The target is a thioredoxin-dependent peroxiredoxin from Chloroflexota.

Target sequence: MVLNLGDKAPDFNLKSTDGSNISLDSLKGNKTILYFYPKDDTPGCTIEACEFRDSNEELQKLNVTVLGVSPDDEESHQQFTNKFGLNFPLLADPGAELAKTYGAWGERERQGKIIVGILRTTFAIDENGYISNIWPKVSPEGHAKEIIDWVKEN

Starting minibinder sequence: SRWTKAERRLLLYFLGLLENGELTEEDIDDIYDLMKELVGKTPEVEEIVQRYKDAKGNEKEQARLLREFLEKMRQ

Predicted structure:
């Protein structure tokens, strides 16, 4: 449940908005930014996705693949993609099973109450499939720039 | 954190949905969390964010406060 830098990234093979499955093996050779978010078409998740959309061309030039992951199904992801013009794949994670495996699931406080669910977390996976960085408890605003700055220095 | 024009436009879009009664309570709470993340620590802006939280259940008042927040953060 707890991943550390240098760990082998847990395998996955999930349905994507590309129309096919994306697997960890298929991403090797590129750096990957795998970010977990709670739910499509909500204010925070929309800001995060749109910032990644606006940064995606620059990241691609740096040989980085961006993938978003949420428990929403393929139809929801496609609607979210179309609505905001997203230009990177979204992966369907039914039951949040991948999020739980990566440790992007747990308790958080909202307005004095404890809720359990997706923790907004971003993982960098190197070209060989190993964890190279982790951003826990991500704030949506400014996160894509944070990622670009890190990629340029590492 | 810093505002960008793109972020202001997205929040203005969600403000429009709030004004039309098209957001869930979860979405409205999500806006509160974002306001907290985006605010500088001036007492004036903090008061607006607190009033937004206190107005939970009053969508007209929450919309007015979000609009006021977005105007203050323009500068």
């Amino acid at each position: 449940m707890v991943l550390n830098l240098g760990d082998k990234a847990p395998d996955f093979n999930l349905k994507s908005t590309d129309g096919s499955n994306i697997s960890l093996d298929s991403l090797k050779g590129n750096k990957t930014i795998l970010y977990f978010y709670p739910k499509d078409d909500t204010p925070g998740c929309t800001i995060e996705a749109c910032e990644f959309r606006d940064s995606n061309e620059e990241l691609q030039k740096l040989n980085v693949t961006v993938l978003g992951v949420s428990p929403d199904d393929e139809e929801s992801h496609q609607q979210f993609t179309n609505k905001f013009g997203l230009n990177f794949p979204l992966l369907a994670d039914p039951g949040a099973e991948l999020a739980k495996t990566y440790g992007a699931w747990g308790e958080r406080e909202r307005q004095g109450k404890i809720i359990v669910g997706i923790l907004r977390t971003t993982f960098a996976i190197d070209e060989n499939g190993y964890i190279s960085n982790i951003w826990p408890k991500v704030s949506p605003e400014g996160h894509a720039k944070e990622i670009i700055d890190w990629v340029k220095e590492n | 954190s810093r505002w960008t024009k793109a972020e202001r436009r997205l929040l203005l879009y969600f403000l429009g949905l709030l004004e039309n009664g098209e957001l869930t309570e979860e979405d409205i709470d999500d806006i509160y969390d974002l306001m907290k993340e985006l605010v500088g620590k001036t007492p004036e802006v903090e008061e607006i964010v607190q009033r937004y939280k206190d107005a939970k259940g009053n969508e007209k008042e929450q919309a007015r406060l979000l609009r006021e927040f977005l105007e203050k953060m323009r500068q």

All structures are predicted, and every outcome is inferred from them rather than measured.

The first variant carries E37->H in binder helix 2 and comes out behind the starting design in the prediction. The glutamate rests against target S139. The variant cannot be placed reliably on the target, so what the histidine does there is unknown. The starting design remains the running best.

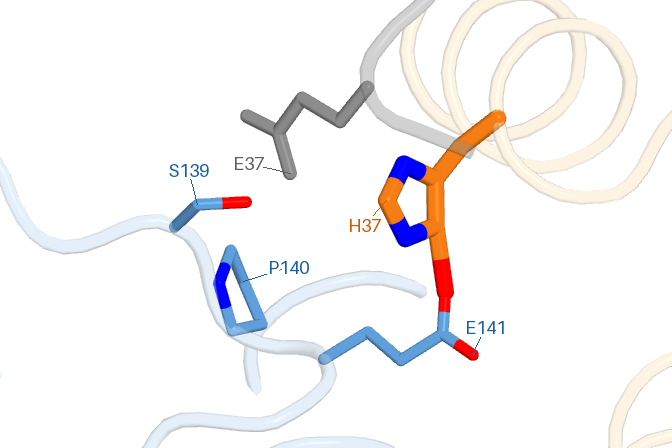
Binder E37->H beside target S139, P140 and E141, with the old side chain gray, the new one orange and target residues blue. Only one of the repeated predictions is pictured each time, with dashes for its possible hydrogen bonds; some don't hold up in repeat predictions, and the text doesn't count them.

With D29->K, also in helix 2, the modelled interface deteriorates sharply. The aspartate lies against target R110, so a lysine would bring positive charge close to an arginine. Repulsion is a plausible cause, although the variant's position is too uncertain to confirm it.

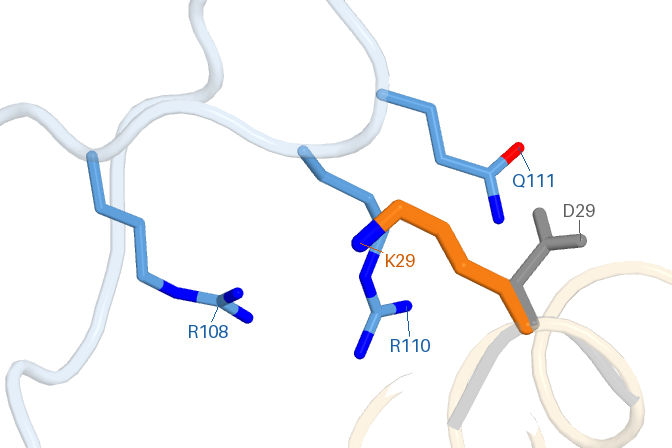
Binder D29->K, overlaid on the earlier design's pose, with target R108, R110 and Q111.

Combining E7->N in helix 1 with D30->T in helix 2 puts the design behind in the prediction. Binder E7 sits against the like-charged target E51 and E141. Binder D30 touches target P43, hydrogen-bonds to the G44 backbone and forms a salt bridge with R110. Losing that bridge may outweigh any relief of repulsion, but no dependable binding mode emerges and the mutations cannot be judged separately.

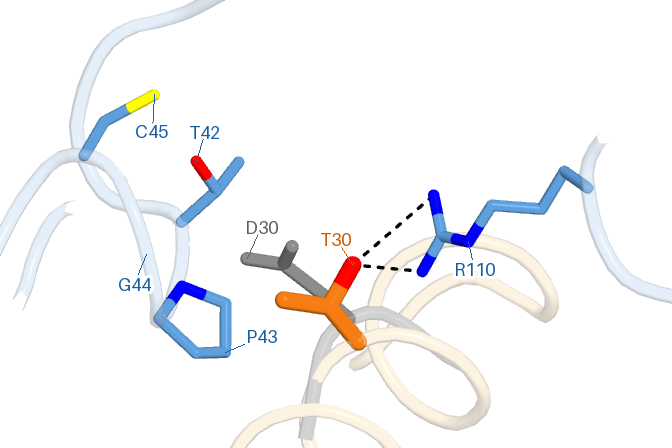
Binder D30->T near target P43, G44 and R110.

The helix 2 mutation D27->F also comes out behind in the prediction. The aspartate contacts target P43. Aromatic rings often stack well on proline, but this variant has no well-defined placement, and the contacts leave the loss unexplained.

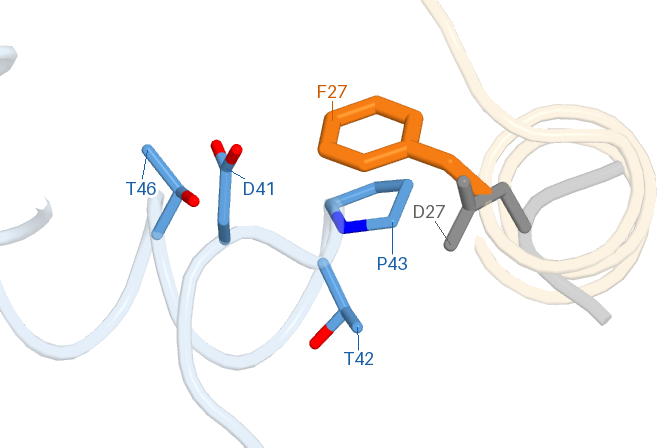
Binder D27->F with target D41, T42, P43 and T46.

When E7->T is made in helix 1, the modelled interface improves, and the variant becomes the running best. The glutamate crowds its negative charge against target E51 and E141. Threonine, shorter and neutral, keeps the contact with E141, so the gain probably reflects relief of repulsion at this acidic patch.

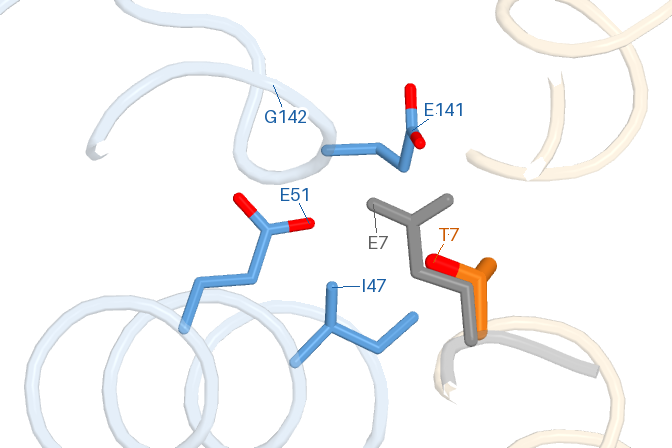
Binder E7->T among target I47, E51, E141 and G142.

Adding L10->V in helix 1 brings the design far ahead in the prediction, and the mutation is kept. Leucine and valine both lie against target T46, I47 and C50. The differences appear elsewhere: binder T4 gains hydrogen bonds to target E51 and, through its own backbone, to E141, while binder E37 loses touch with target S139. The smaller side chain may let the start of helix 1 and the preceding loop settle closer to the target.

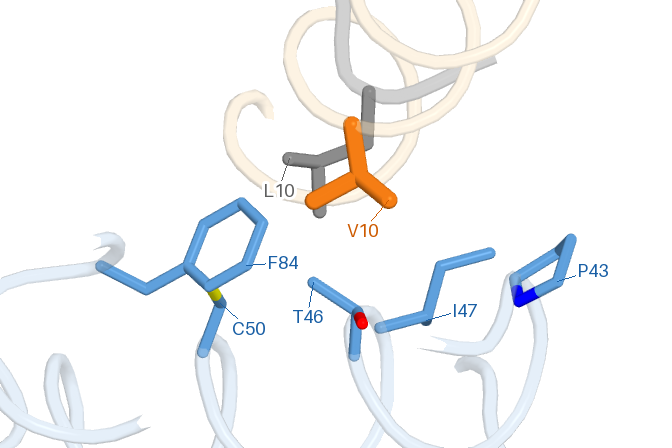
Binder L10->V facing target T46, I47 and C50.

With D27->R in helix 2, the modelled interface improves, giving a new running best. Where the aspartate touches target P43, the longer arginine reaches K39 and T42. Binder L11, F14 and E26 lose their contacts with target I47, T46 and R110, respectively. The extra reach may help, as may removing an acid near target D41, but no new salt bridge accounts for the gain.

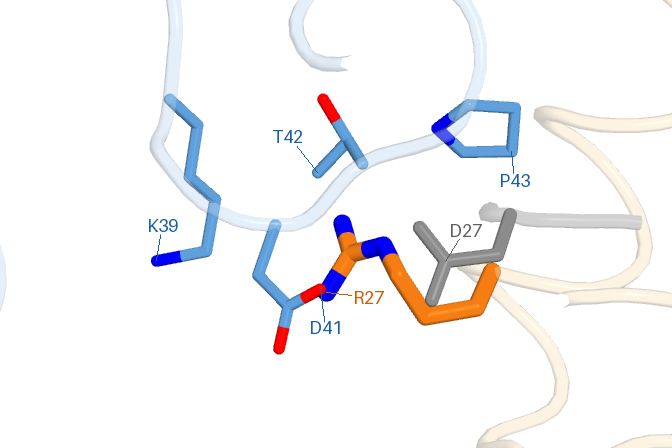
Binder D27->R alongside target K39, D41, T42 and P43.

The variant with L34->V, further along helix 2, comes out ahead in the prediction and is carried forward. Leucine contacts target P43 and I47, whereas valine contacts only P43. Since no contact is added, the reason is uncertain, though a compact hydrophobic side chain may fit more easily against this target helix.

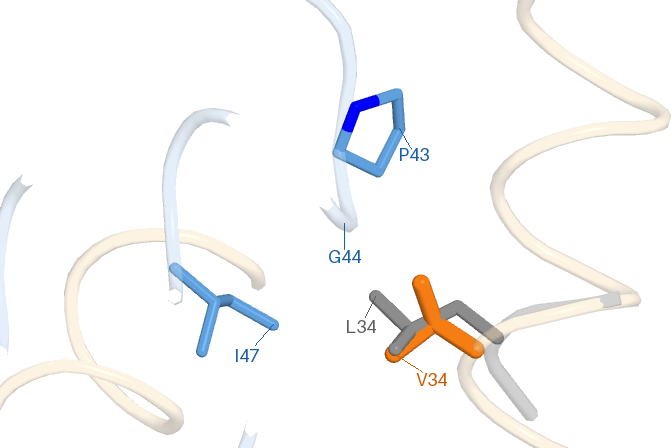
Binder L34->V opposite target P43, G44 and I47.

In helix 1, R9->E leaves the prediction about level and is not adopted. The arginine has no stable partner on the target. Glutamate forms a salt bridge with target R53 but also approaches D54, so attraction and repulsion may offset each other. Added packing of binder Y13 against target K83, and of binder V34 against target I47, brings no clear benefit.

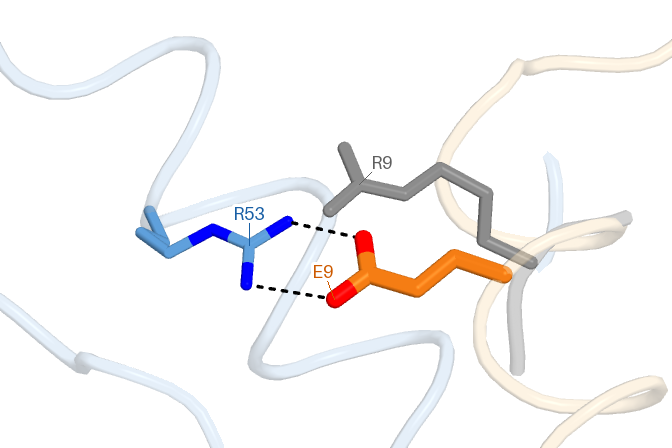
Binder R9->E next to target R53.

On restoring leucine in helix 1 with V10->L, the modelled interface deteriorates greatly, so valine stays. Leucine retains the contacts with target T46, I47 and C50 and extends to F84. However, binder T4 loses its hydrogen bond and packing with target E51, and binder A6 leaves target C50. This mirrors the earlier exchange and supports the inference that extra bulk at position 10 holds this end of the binder away from the target.

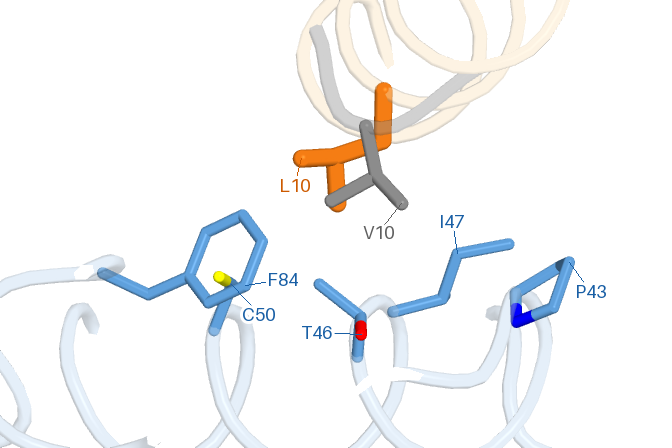
Binder V10->L with target T46, I47, C50 and F84.

A variant pairing W3->L in the N-terminal loop with V39->P in helix 2 is predicted to be about even with the running best and is set aside. Either residue at binder position 3 only grazes target E141, as does the proline, which replaces a valine with no lasting contact. Binder T4 and V34 gain packing against target E141 and I47, respectively, while binder E37 loses a hydrogen bond to target S139. These shifts may balance out.

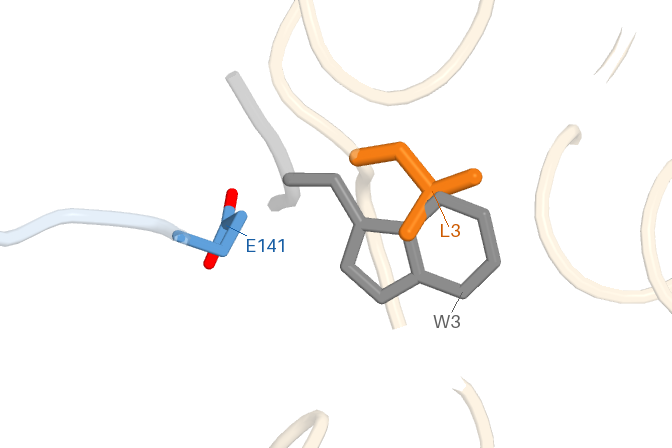
Binder W3->L near target E141.

With D33->E in helix 2, the modelled interface is essentially unchanged, and aspartate is retained. The aspartate forms a salt bridge with target R110 and a hydrogen bond with Q111. The longer glutamate still touches R110 and bonds to Q111, but trades the salt bridge for a hydrogen bond to the Q111 backbone. Binder E26 and D29 gain contacts with the same target pair, while binder E37 loses its bond to target S139, suggesting an even exchange.

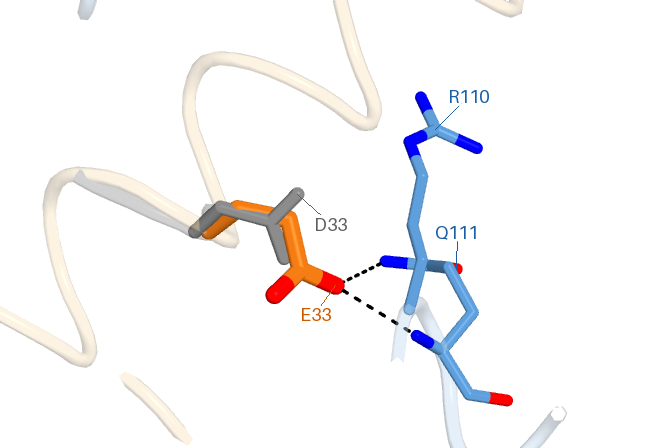
Binder D33->E beside target R110 and Q111.

Together, W3->L in the N-terminal loop and R9->E in helix 1 come out ahead in the prediction, and both enter the running best. Leucine, like tryptophan, only brushes target E141. The glutamate again bridges to target R53 near D54, where arginine has no steady partner. Binder T4 gains packing against target E141, and binder V34 against target I47. Each mutation has already appeared in a variant with no net change, so the benefit may depend on the combination, for reasons the contacts do not show.

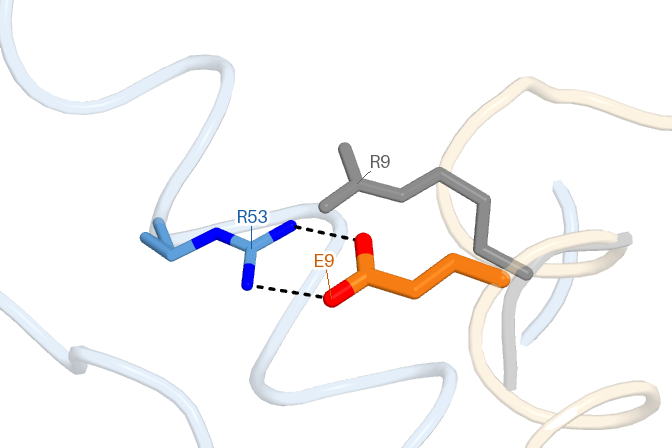
Binder R9->E with target R53.

The loop mutation T4->L makes little difference to the prediction and is not kept. Threonine hydrogen-bonds to target E51 and lies against both E51 and E141. Leucine preserves the packing and backbone hydrogen bond with E141 but gives up E51, which also loses its hydrogen bond to binder T7. The bonds to target E51 thus appear dispensable, and they are unlikely to be the whole advantage of valine at position 10.

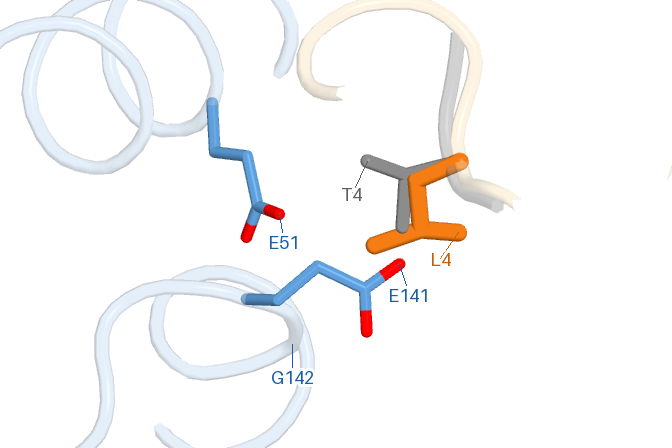
Binder T4->L near target E51, E141 and G142.

After R27->I in helix 2, the modelled interface holds steady, and arginine stays. In the running best the arginine touches target T42, while isoleucine touches both T42 and P43. Positive charge therefore seems unnecessary here. Simply removing the original aspartate is not a full explanation either, since phenylalanine fares poorly in the starting design.

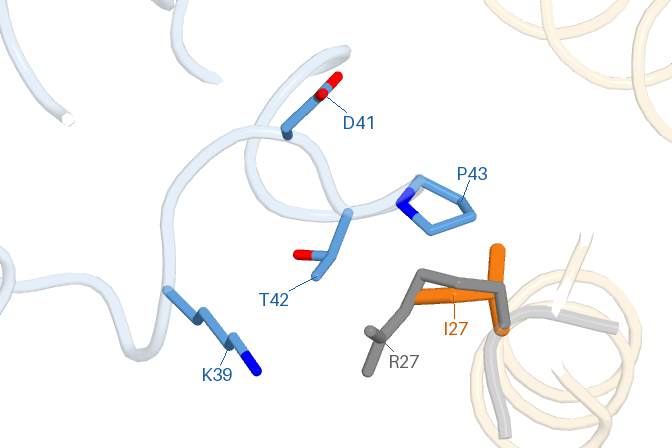
Binder R27->I alongside target K39, D41, T42 and P43.

The variant with E37->Y in helix 2 and K53->L in helix 3 falls behind in the prediction and is dropped. Tyrosine stays against target S139 but lacks the glutamate's hydrogen bond to it. Binder position 53 makes no persistent target contact with either side chain. Other variants lose the same hydrogen bond without penalty, so the cost may lie in the ring's bulk or in an effect of the leucine on the binder's own fold.

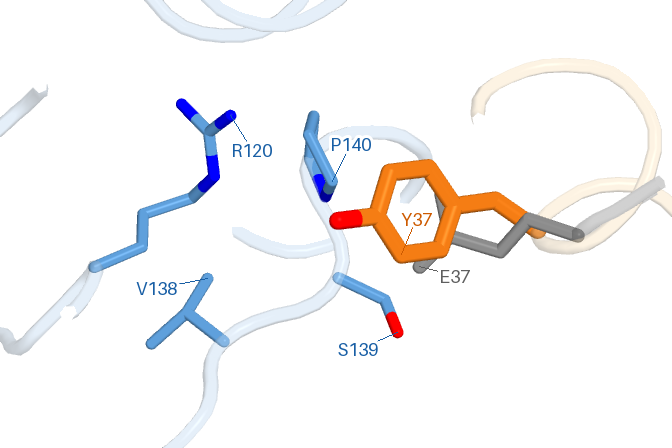
Binder E37->Y with target R120, V138, S139 and P140.

Introducing F14->Y in helix 1 with E37->R in helix 2 gives roughly a tie in the prediction, and the running best stands. Tyrosine keeps the phenylalanine's packing against target T42 and P43 and adds hydrogen bonds to D41, T46 and the backbone of D41 and T42. At position 37, contact shifts from target S139 to P140 and E141, with a salt bridge to the latter. Meanwhile, binder T4 and T7 lose their hold on target E141. The arginine may compete with them for this residue, offsetting the new bonds.

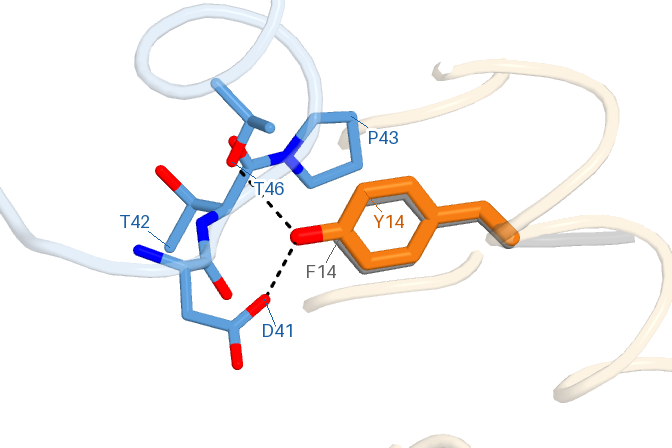
Binder F14->Y among target D41, T42, P43 and T46.

With R2->K in the N-terminal loop, the modelled interface neither improves nor deteriorates appreciably, and the mutation is left out. Arginine makes only glancing contact with target E141, and lysine has no steady contact, consistent with a peripheral position. Binder Y32 also parts from target Q111, at no evident cost.

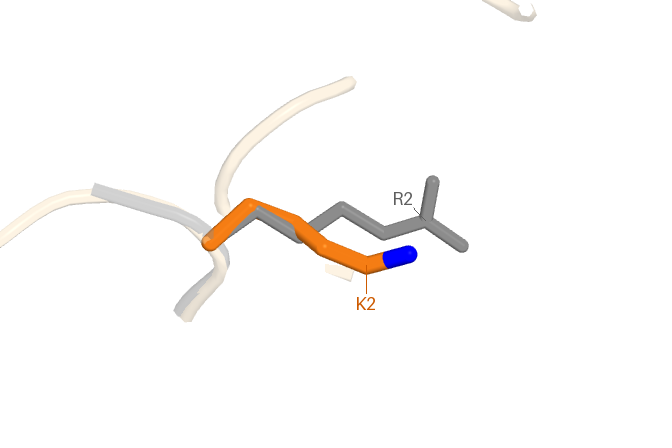
Binder R2->K, with no target residue close enough to be drawn.

The best design overall carries W3->L, E7->T, R9->E, L10->V, D27->R and L34->V. It comes out far ahead of the start in the prediction, and its interface is modelled with confidence.

Final sequence: SRLTKATREVLLYFLGLLENGELTEERIDDIYDVMKELVGKTPEVEEIVQRYKDAKGNEKEQARLLREFLEKMRQ

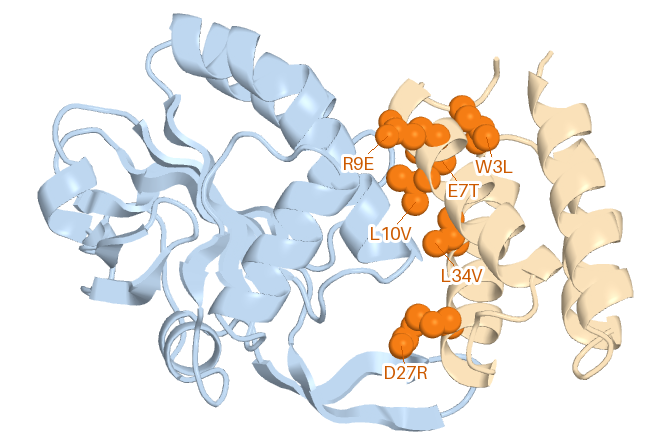
The whole final complex, with the target pale blue, the binder pale orange and the side chains that differ from the start as orange spheres.

The predictions favor a binder that lays compact hydrophobic side chains against the target helix running through P43, T46, I47 and C50. Valine is preferred to leucine at binder position 34 and, much more strongly, at position 10, while binder F14 and I31 cover target P43. Beside the acidic target E51 and E141, they favor a small, neutral threonine over glutamate at position 7, with the backbone of binder position 4 bonding to E141.

Around this center, the favored design keeps acidic residues at binder positions 29, 30 and 33, near target R110, and either aspartate or glutamate serves at 33. Arginine or isoleucine suits position 27, next to target T42. Binder Y13 meets target K83 and F84, and binder E37 meets target S139. Binder E9 pairs with target R53, although its predicted benefit appears only alongside leucine at position 3.

The predictions argue most strongly against leucine's extra bulk at position 10 and lysine at position 29. They also disfavor an acid at 7, aspartate or phenylalanine at 27, and histidine or possibly tyrosine at 37. On this target, added contacts alone do not reliably improve predicted binding, and side-chain size and local charge appear to be the better guides.